A binder at the edge of a β-sheet faces two chemical demands: backbone groups need hydrogen-bond partners, and the nonpolar side chains beside them need cover from water. The target here was a polymer-forming cytoskeletal protein from Pseudomonadota, and the binder a 78-residue minibinder. All structures and binding outcomes below were estimated by computation, and none was measured.

Target sequence: MSDTPRRRHADRISGSPTFIGDGTTLNGNLDCQGDLVVGGKVVGDCSVCGVVTLSEGGRWEGKLEANNAILAGEVEGTVLIREKLEIRKTARIKGTVQARVIAVAEGAVIDGEMAVTSGAPVVEYQEKRRS

Starting binder: GSRFVLYERENDDGEPEFVVEKLDENGEPEEVYRYTSPEEARRAMAEYRRRYPLEPNGQRIMQRLFRVAIRQLRRLQQ

Modelled complex:
């Protein structure tokens, strides 16, 4: 009787991230309310309310829109981030990236346009990764 | 490896100001550059290249961020 759905929506909204694992190819559009982790390949347009992590070995082709992103894989297309975009040393990006704050690690390759949007400075930006 | 940060803020005079930071291994700001004019950013880019001539990967990223700042400042000051 306690198969209650009391946490079903909460789990989908605030709980577990969505994973697209290595060896998976998604062709299409994805709307994700929470966090998204991509180790495989996505071809299409995605809108993510939380944090997108594109793992090393992952590949994205198309438009990626999110609140925050961490890119360690390959991207070909347009990356539109509302707040912070972190580009790791292994990242290879072709196309356009835009965010309020762009952080680039030594080793990353960006071939295309880069821009920052206007907004309040985030000097003490709270990095979840305290790398 | 070093990390480099670019963002725009509003300075005390209400003008758009671009900030380029070089972070150390602990994520703390090691160098901070602020520009309200393309000429300031271009001069800082030249000085950075002179100071770190043997850091080709890090220098490329910093110069790329300076160029983004220059381009956006020119658009704002037309």
């Amino acid at each position: 009787m306690s198969d209650t759905p009391r946490r079903r929506h909460a789990d989908r909204i605030s709980g577990s991230p969505t994973f697209i694992g290595d060896g998976t190819t998604l062709n299409g559009n994805l709307d994700c309310q929470g966090d998204l982790v991509v180790g495989g390949k996505v071809v299409g347009d995605c809108s993510v309310c939380g944090v997108v992590t594109l793992s090393e070995g992952g590949r994205w082709e198309g438009k990626l829109e999110a609140n925050n992103a961490i890119l360690a894989g390959e991207v070909e297309g347009t990356v539109l981030i509302r707040e912070k975009l972190e580009i790791r040393k292994t990242a290879r990006i072709k196309g356009t990236v835009q965010a309020r704050v762009i952080a680039v690690a030594e080793g990353a390759v960006i071939d295309g346009e880069m821009a920052v949007t206007s907004g309040a400075p985030v000097v003490e930006y709270q990095e979840k990764r305290r790398s | 490896g070093s990390r480099f940060v670019l963002y725009e803020r509003e300075n005390d005079d209400g003008e758009p100001e671009f900030v380029v930071e070089k972070l150390d291994e602990n994520g703390e700001p090691e160098e901070v550059y602020r520009y309200t004019s393309p000429e300031e950013a271009r001069r800082a880019m030249a000085e950075y290249r002179r100071r770190y001539p043997l850091e080709p990967n890090g220098q490329r990223i910093m110069q790329r961020l300076f160029r983004v700042a220059i381009r956006q400042l020119r658009r704002l000051q037309q």

The binder's first strand paired with the target strand running from Val101 to Ala105, while its second helix lay across the target's Val104 and the stretch from Ile110 to Val116. Each variant was built from and compared with the reference, the best design so far, which was initially the starting binder.

F4L+G58K+L65D altered both elements. Binder Phe4 shared a backbone hydrogen bond with target Val104 and rested against Glu106, Gly58 grazed Glu106, and Leu65 lay on Met114. The interface was predicted to be far less stable. No reliable complex emerged; a carboxylate against methionine was a plausible cause, though not separable from the other substitutions.

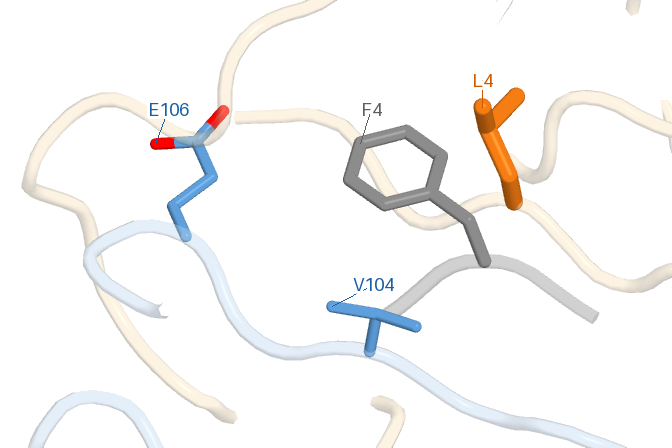
F4L beside target Val104 and Glu106, with the old side chain gray, the new one orange and target residues blue. Each close-up shows one of several predicted models, with close polar atoms joined by dashes; a bond that most other predictions lack is treated as absent in the text.

F4Y+E25Y+R71K changed the same strand phenylalanine, a loop glutamate without steady target contact, and helix Arg71, which only brushed target Glu113. Under this variant, the modelled interaction was essentially unaffected, and the reference stayed. Tyr4 kept the backbone bond but no longer packed against Glu106, while Lys71 formed a salt bridge with Glu113. These changes may have offset each other.

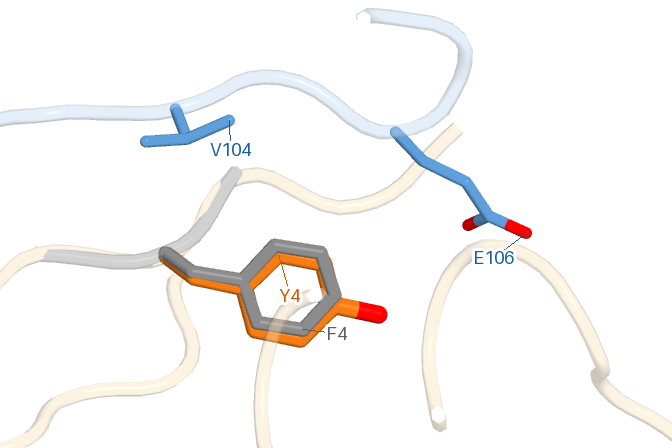
F4Y near target Val104 and Glu106, with the old binder laid onto the new pose.

In S2D+L6M+L65K, binder Ser2 had hydrogen-bonded to target Glu106, Leu6 had paired with the Ile102 backbone and covered Val116, and Leu65 had covered Met114. The computed result was a large loss relative to the reference. The binder found no dependable placement, perhaps because aspartate faced a like charge and lysine a nonpolar surface.

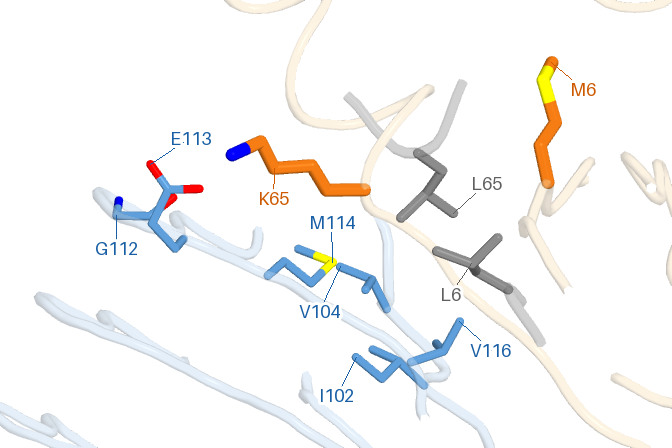
L6M and L65K laid onto the earlier pose, near target Ile102, Met114 and Val116.

E25I+R64S+R71L replaced the non-contacting loop residue Glu25 and two helix arginines. Arg64 hydrogen-bonded to the backbone of target Ile110 and Gly112 and lay along Met114, while Arg71 skimmed Glu113. With these substitutions, predicted engagement was impaired. Ser64 scarcely reached Met114, and neither Ile25 nor Leu71 held a contact. Serine was probably too short to bridge to the target backbone.

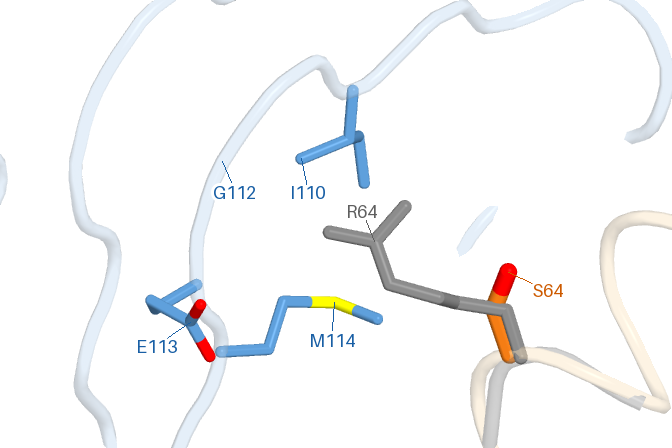
R64S with target Ile110, Gly112, Glu113 and Met114.

E8T+I61S+R64H involved strand Glu8, which lay against target Ser118, helix Ile61, which sat on Val104, and Arg64 with its bonds to the target backbone. Once these were made, the modelled interaction was severely undermined. No pose could be trusted, but losing nonpolar cover at 61 and reach at 64 offered a possible explanation.

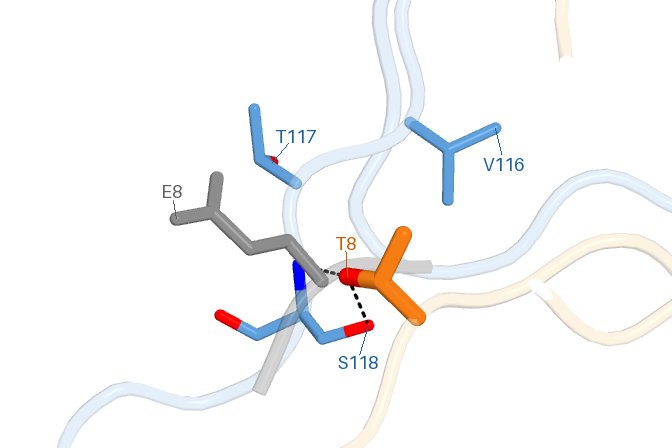
E8T beside target Val116, Thr117 and Ser118.

R3G+L6Q+L65V replaced strand Arg3, which rested on target Ala105, and the leucines over Val116 and Met114. Binding dropped sharply, per the model. The complex was too uncertain to read. Glycine favours strands poorly, glutamine is polar and valine is shorter than leucine, so each could have contributed.

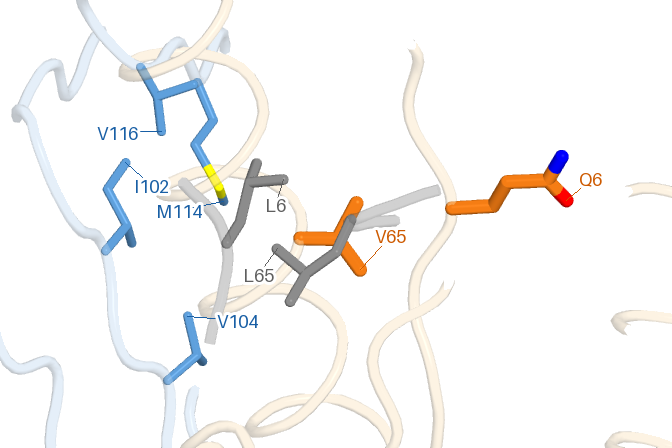
L6Q and L65V laid onto the earlier pose, with target Ile102, Val104, Met114 and Val116.

R9E+E21D+V68A changed two strand residues without steady target contact, plus helix Val68, which lay on target Met114. The interface came out far less stable in the prediction. Ala68 still touched Met114, and binder Asn57 gained a hydrogen bond to the target's Ala108 backbone, but binder Gln72 lost its hold on Ala115 and Val116. The smaller alanine may have let the helix settle differently, although the strand substitutions could also have disturbed the fold.

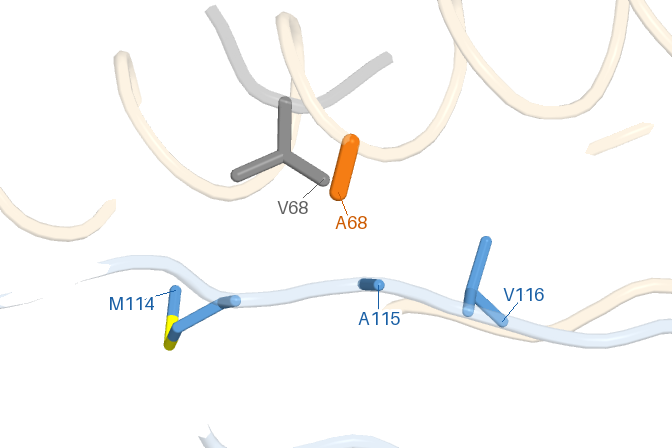
V68A with target Met114, Ala115 and Val116.

In Y7H+V68S+R71Q, binder Tyr7 had rested on target Val101, Val68 on Met114, and Arg71 had lightly touched Glu113. Interaction was predicted to be strongly disfavoured. No credible arrangement was found, possibly because histidine and serine both offered less nonpolar surface than the residues they replaced.

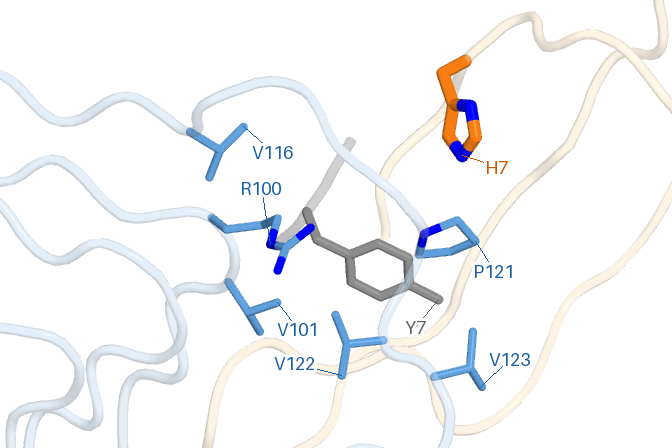
Y7H laid onto the earlier pose, near target Arg100, Val101, Val116 and Pro121 to Val123.

L6N+E21Q+L65M exchanged the binder leucines over target Val116 and Met114, along with the non-contacting Glu21. Computed binding showed a heavy loss against the reference. The placement was unresolved. Since methionine preserved the nonpolar character at 65, the small polar asparagine at 6 was the more obvious suspect.

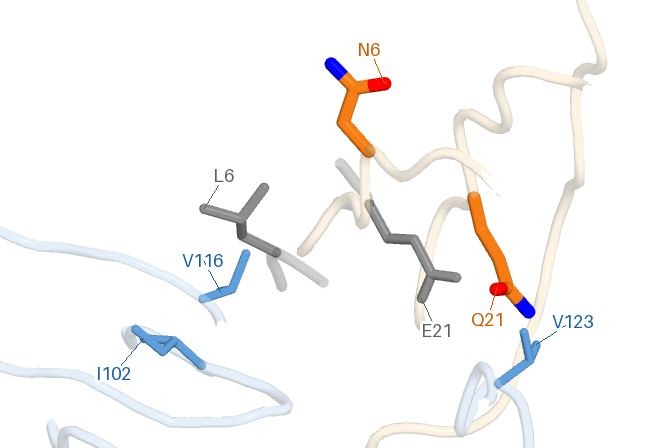
L6N and E21Q laid onto the earlier pose, with target Ile102, Val116 and Val123.

R3W+R64Q+V68T changed binder Arg3, on target Ala105, and two helix residues on Met114, of which Arg64 also bonded to the Ile110 and Gly112 backbone. Expected engagement was enhanced, and this variant became the reference. Trp3 spread across target Glu86, Ile87, Arg88, Ala103, Val104 and Ala105. Gln64 kept the Ile110 bond, and both it and Thr68 stayed on Met114. The broad indole ring plausibly buried more surface, while glutamine retained reach and threonine retained valine's branched shape, but no substitution was tested alone.

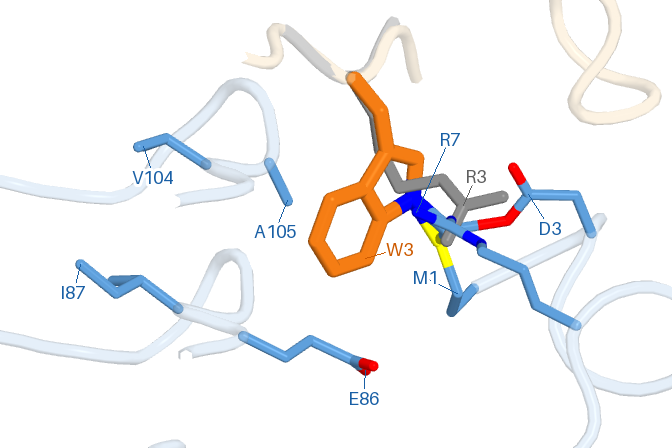
R3W near target Glu86, Ile87, Val104 and Ala105, with the old binder laid onto the new pose.

In E8V+N57Y+Q72I, binder Glu8 had lain against target Ser118, Asn57 had just reached Glu106, and Gln72 had rested on Ala115 while hydrogen-bonding to the Val116 backbone. The predicted interaction was badly undermined. The binder shifted, Val8 touched Val116 and Ser118, Tyr57 remained marginal, and Ile72 only grazed Ala115 and Val116. An isoleucine side chain cannot hydrogen-bond, which may have loosened this part of the helix.

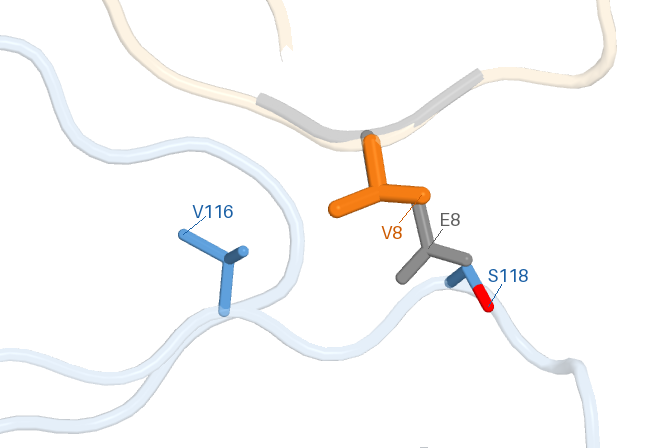
E8V with target Val116 and Ser118, the old binder laid onto the new pose.

V5L+E21Y+T68K altered strand Val5, on target Ala103, the non-contacting Glu21, and helix Thr68, on Met114. Modelled binding fell steeply. No convincing complex formed, and a long, charged lysine may have fitted poorly where compact valine and threonine had served.

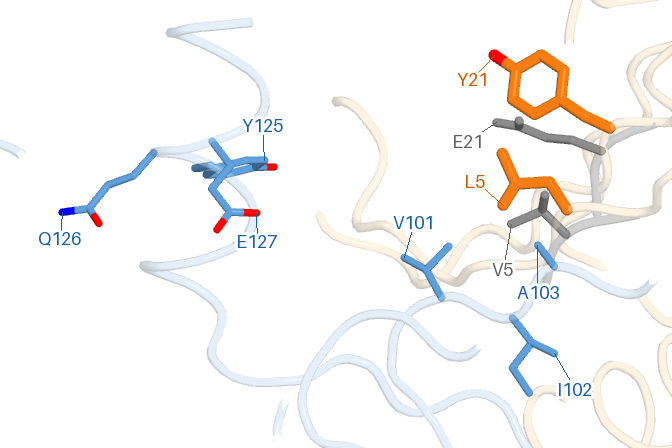
V5L and E21Y with target Val101 to Ala103 and Tyr125 to Glu127.

V5F+V19Y+G58H enlarged three binder residues: Val5, on target Ala103, Val19, without steady contact, and Gly58, at the fringe of Glu106. The computed interface was much less stable. Phe5 still met Ala103, while Tyr19 and His58 added nothing firm. The binder moved and Trp3 lost target Ile87, suggesting that the extra bulk displaced the strand.

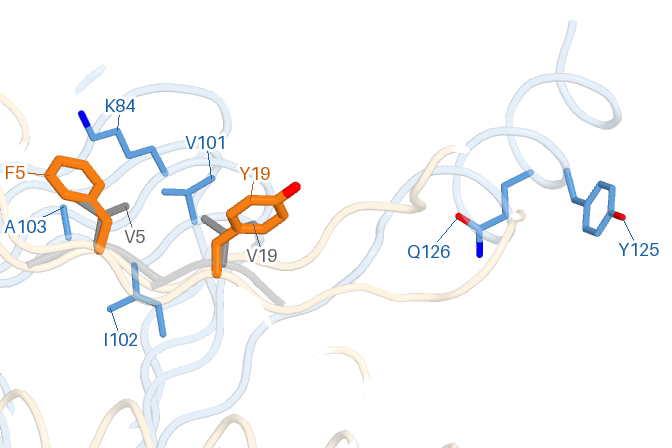
V5F and V19Y near target Lys84, Val101 to Ala103, Tyr125 and Gln126.

F4W+L6Y+R9H changed binder Phe4 and Leu6, which paired with target Val104 and Ile102 and packed against Glu106 and Val116, plus the non-contacting Arg9. Interaction was disfavoured in the model. Trp4 and Tyr6 kept those contacts, but binder Val5 lost Ala103 and Ile61 lost a contact it had acquired with Glu106. The larger side chains may have pushed their neighbours out of place.

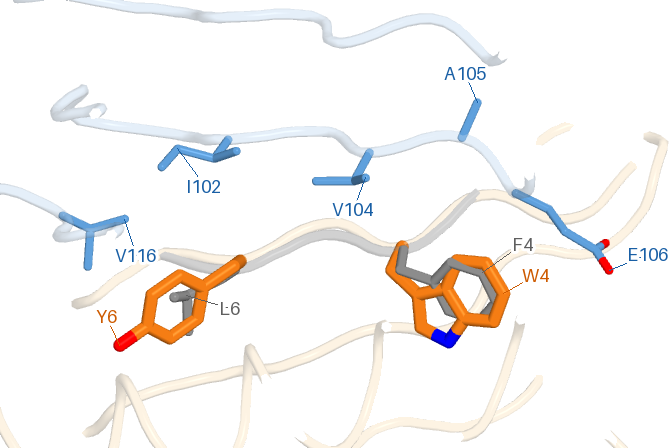
F4W and L6Y with target Ile102, Val104 to Glu106 and Val116.

L6I+I61R+L65F replaced three nonpolar binder residues: Leu6 on target Val116, Ile61 on Val104 and Glu106, and Leu65 on Met114. The predicted result was a loss relative to the reference. Ile6 kept leucine's contacts, Arg61 stayed on Val104 and bonded to the Ala108 backbone, and Phe65 reached both Val104 and Met114. These contacts did not explain the loss, though partly burying an arginine could have been costly.

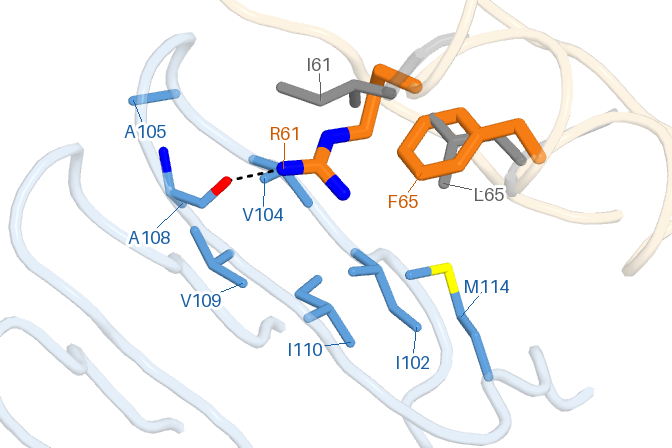
I61R and L65F near target Val104, Ala108, Ile110 and Met114.

P29E+Q64M+L65P changed a loop proline without steady target contact and two helix residues on target Met114, with Gln64 also bonded to Ile110. Expected engagement was greatly impaired. No reliable pose remained. Proline probably disrupted the helix, and methionine could not replace glutamine's hydrogen bond.

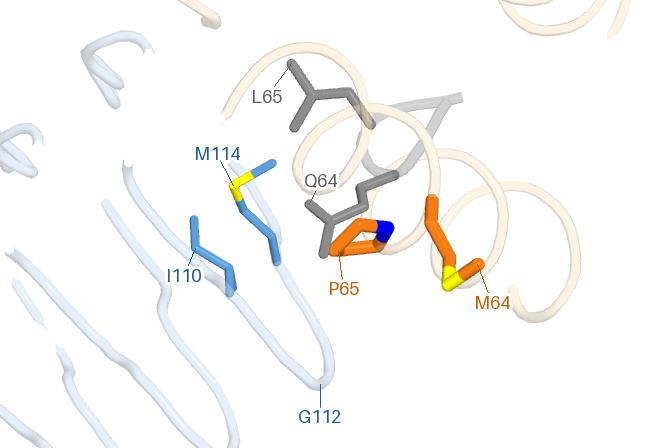
Q64M and L65P with target Ile110, Gly112 and Met114.

In G1A+F4G+Q64N, binder Gly1 had brushed target Glu106, Phe4 had paired with Val104 and leaned on Glu106, and Gln64 had engaged Ile110 and Met114. The modelled interaction was undermined. The binder shifted, Ala1 made no steady contact, and Gly4 kept only the backbone bond. Asn64 lost Ile110 and scarcely met Met114, suggesting that, like serine, it was too short.

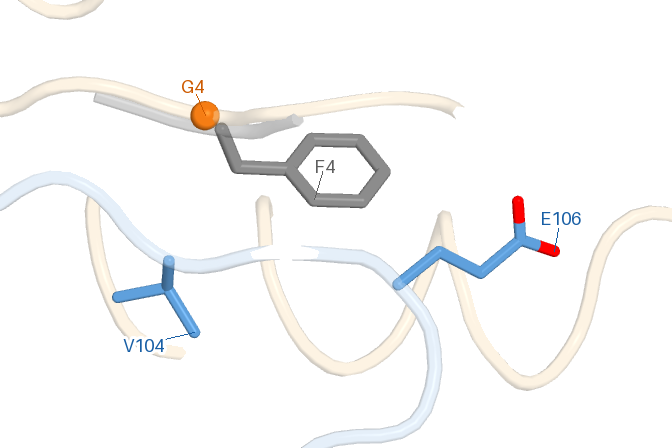
F4G beside target Val104 and Glu106.

S2N+F4Y+A44G changed binder Ser2, hydrogen-bonded to target Glu106, Phe4, against Val104 and Glu106, and Ala44, a first-helix residue without steady contact. Binding rose, per the model, and this variant became the reference. Asn2 and Tyr4 reproduced their predecessors' contacts and Gly44 made none, so the contacts left the gain unexplained. Tyr4 had also appeared in an earlier neutral variant and could not be credited alone.

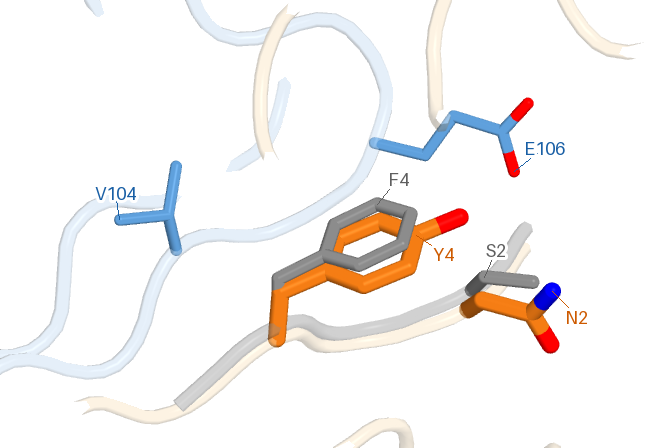
F4Y and S2N with target Val104 and Glu106.

E8V+E28Q+Q72K altered binder Glu8, against target Ser118, the non-contacting loop residue Glu28, and Gln72, which held Ala115 and the Val116 backbone. The predicted interface was far less stable. Val8 stayed on Ser118, but Lys72 only skimmed Val116. Losing the glutamine's hydrogen bond was again a likely cause, although both replacements of Gln72 came with E8V.

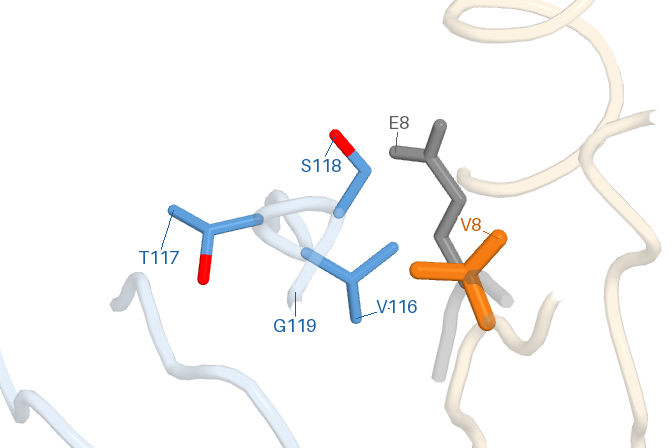
E8V with target Val116, Thr117, Ser118 and Gly119.

The best design carried S2N+R3W+F4Y+A44G+R64Q+V68T and was predicted to bind far better than the starting binder, with a confidently modelled interface. Its unchanged Arg71 formed a salt bridge with target Glu113 and a hydrogen bond to the Met114 backbone.

Final binder: GNWYVLYERENDDGEPEFVVEKLDENGEPEEVYRYTSPEEARRGMAEYRRRYPLEPNGQRIMQQLFRTAIRQLRRLQQ

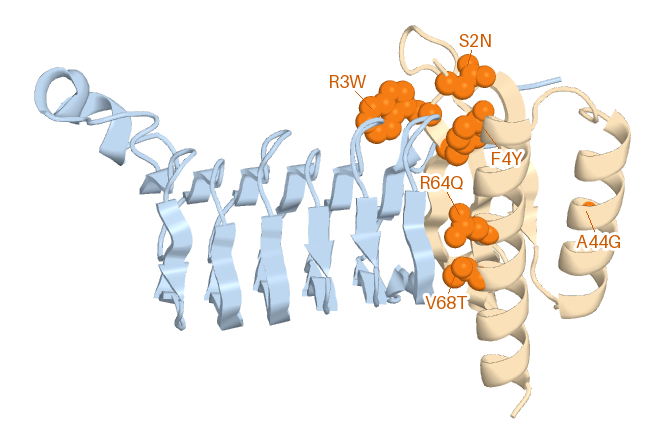
The whole final complex, with the target pale blue, the binder pale orange and side chains differing from the start as orange spheres.

Because substitutions always came in groups, the preferences at single positions remained inferences. The predictions favoured a binder strand whose positions 2, 4 and 6 paired with the backbone of target Glu106, Val104 and Ile102. Along it, they favoured a small, uncharged polar residue at 2, tryptophan at 3 over the patch around target Ile87 and Ala105, tyrosine or phenylalanine at 4, compact valine at 5, leucine at 6 over Val116, and retention of Tyr7 and Glu8.

On the binder helix, they favoured nonpolar Ile61 and Leu65 over target Val104 and Met114, with a small branched threonine or valine at 68. Around that core, they favoured long hydrogen-bond donors that reached the target backbone: glutamine or arginine at 64, and glutamine at 72. They weighed against charge or proline on the Met114 patch, polar replacements for Leu6, extra bulk at 5 or 6, and shortening at 64 or 68. Every variant that replaced Leu6 or Leu65 was predicted to bind less well, even when the replacement was nonpolar.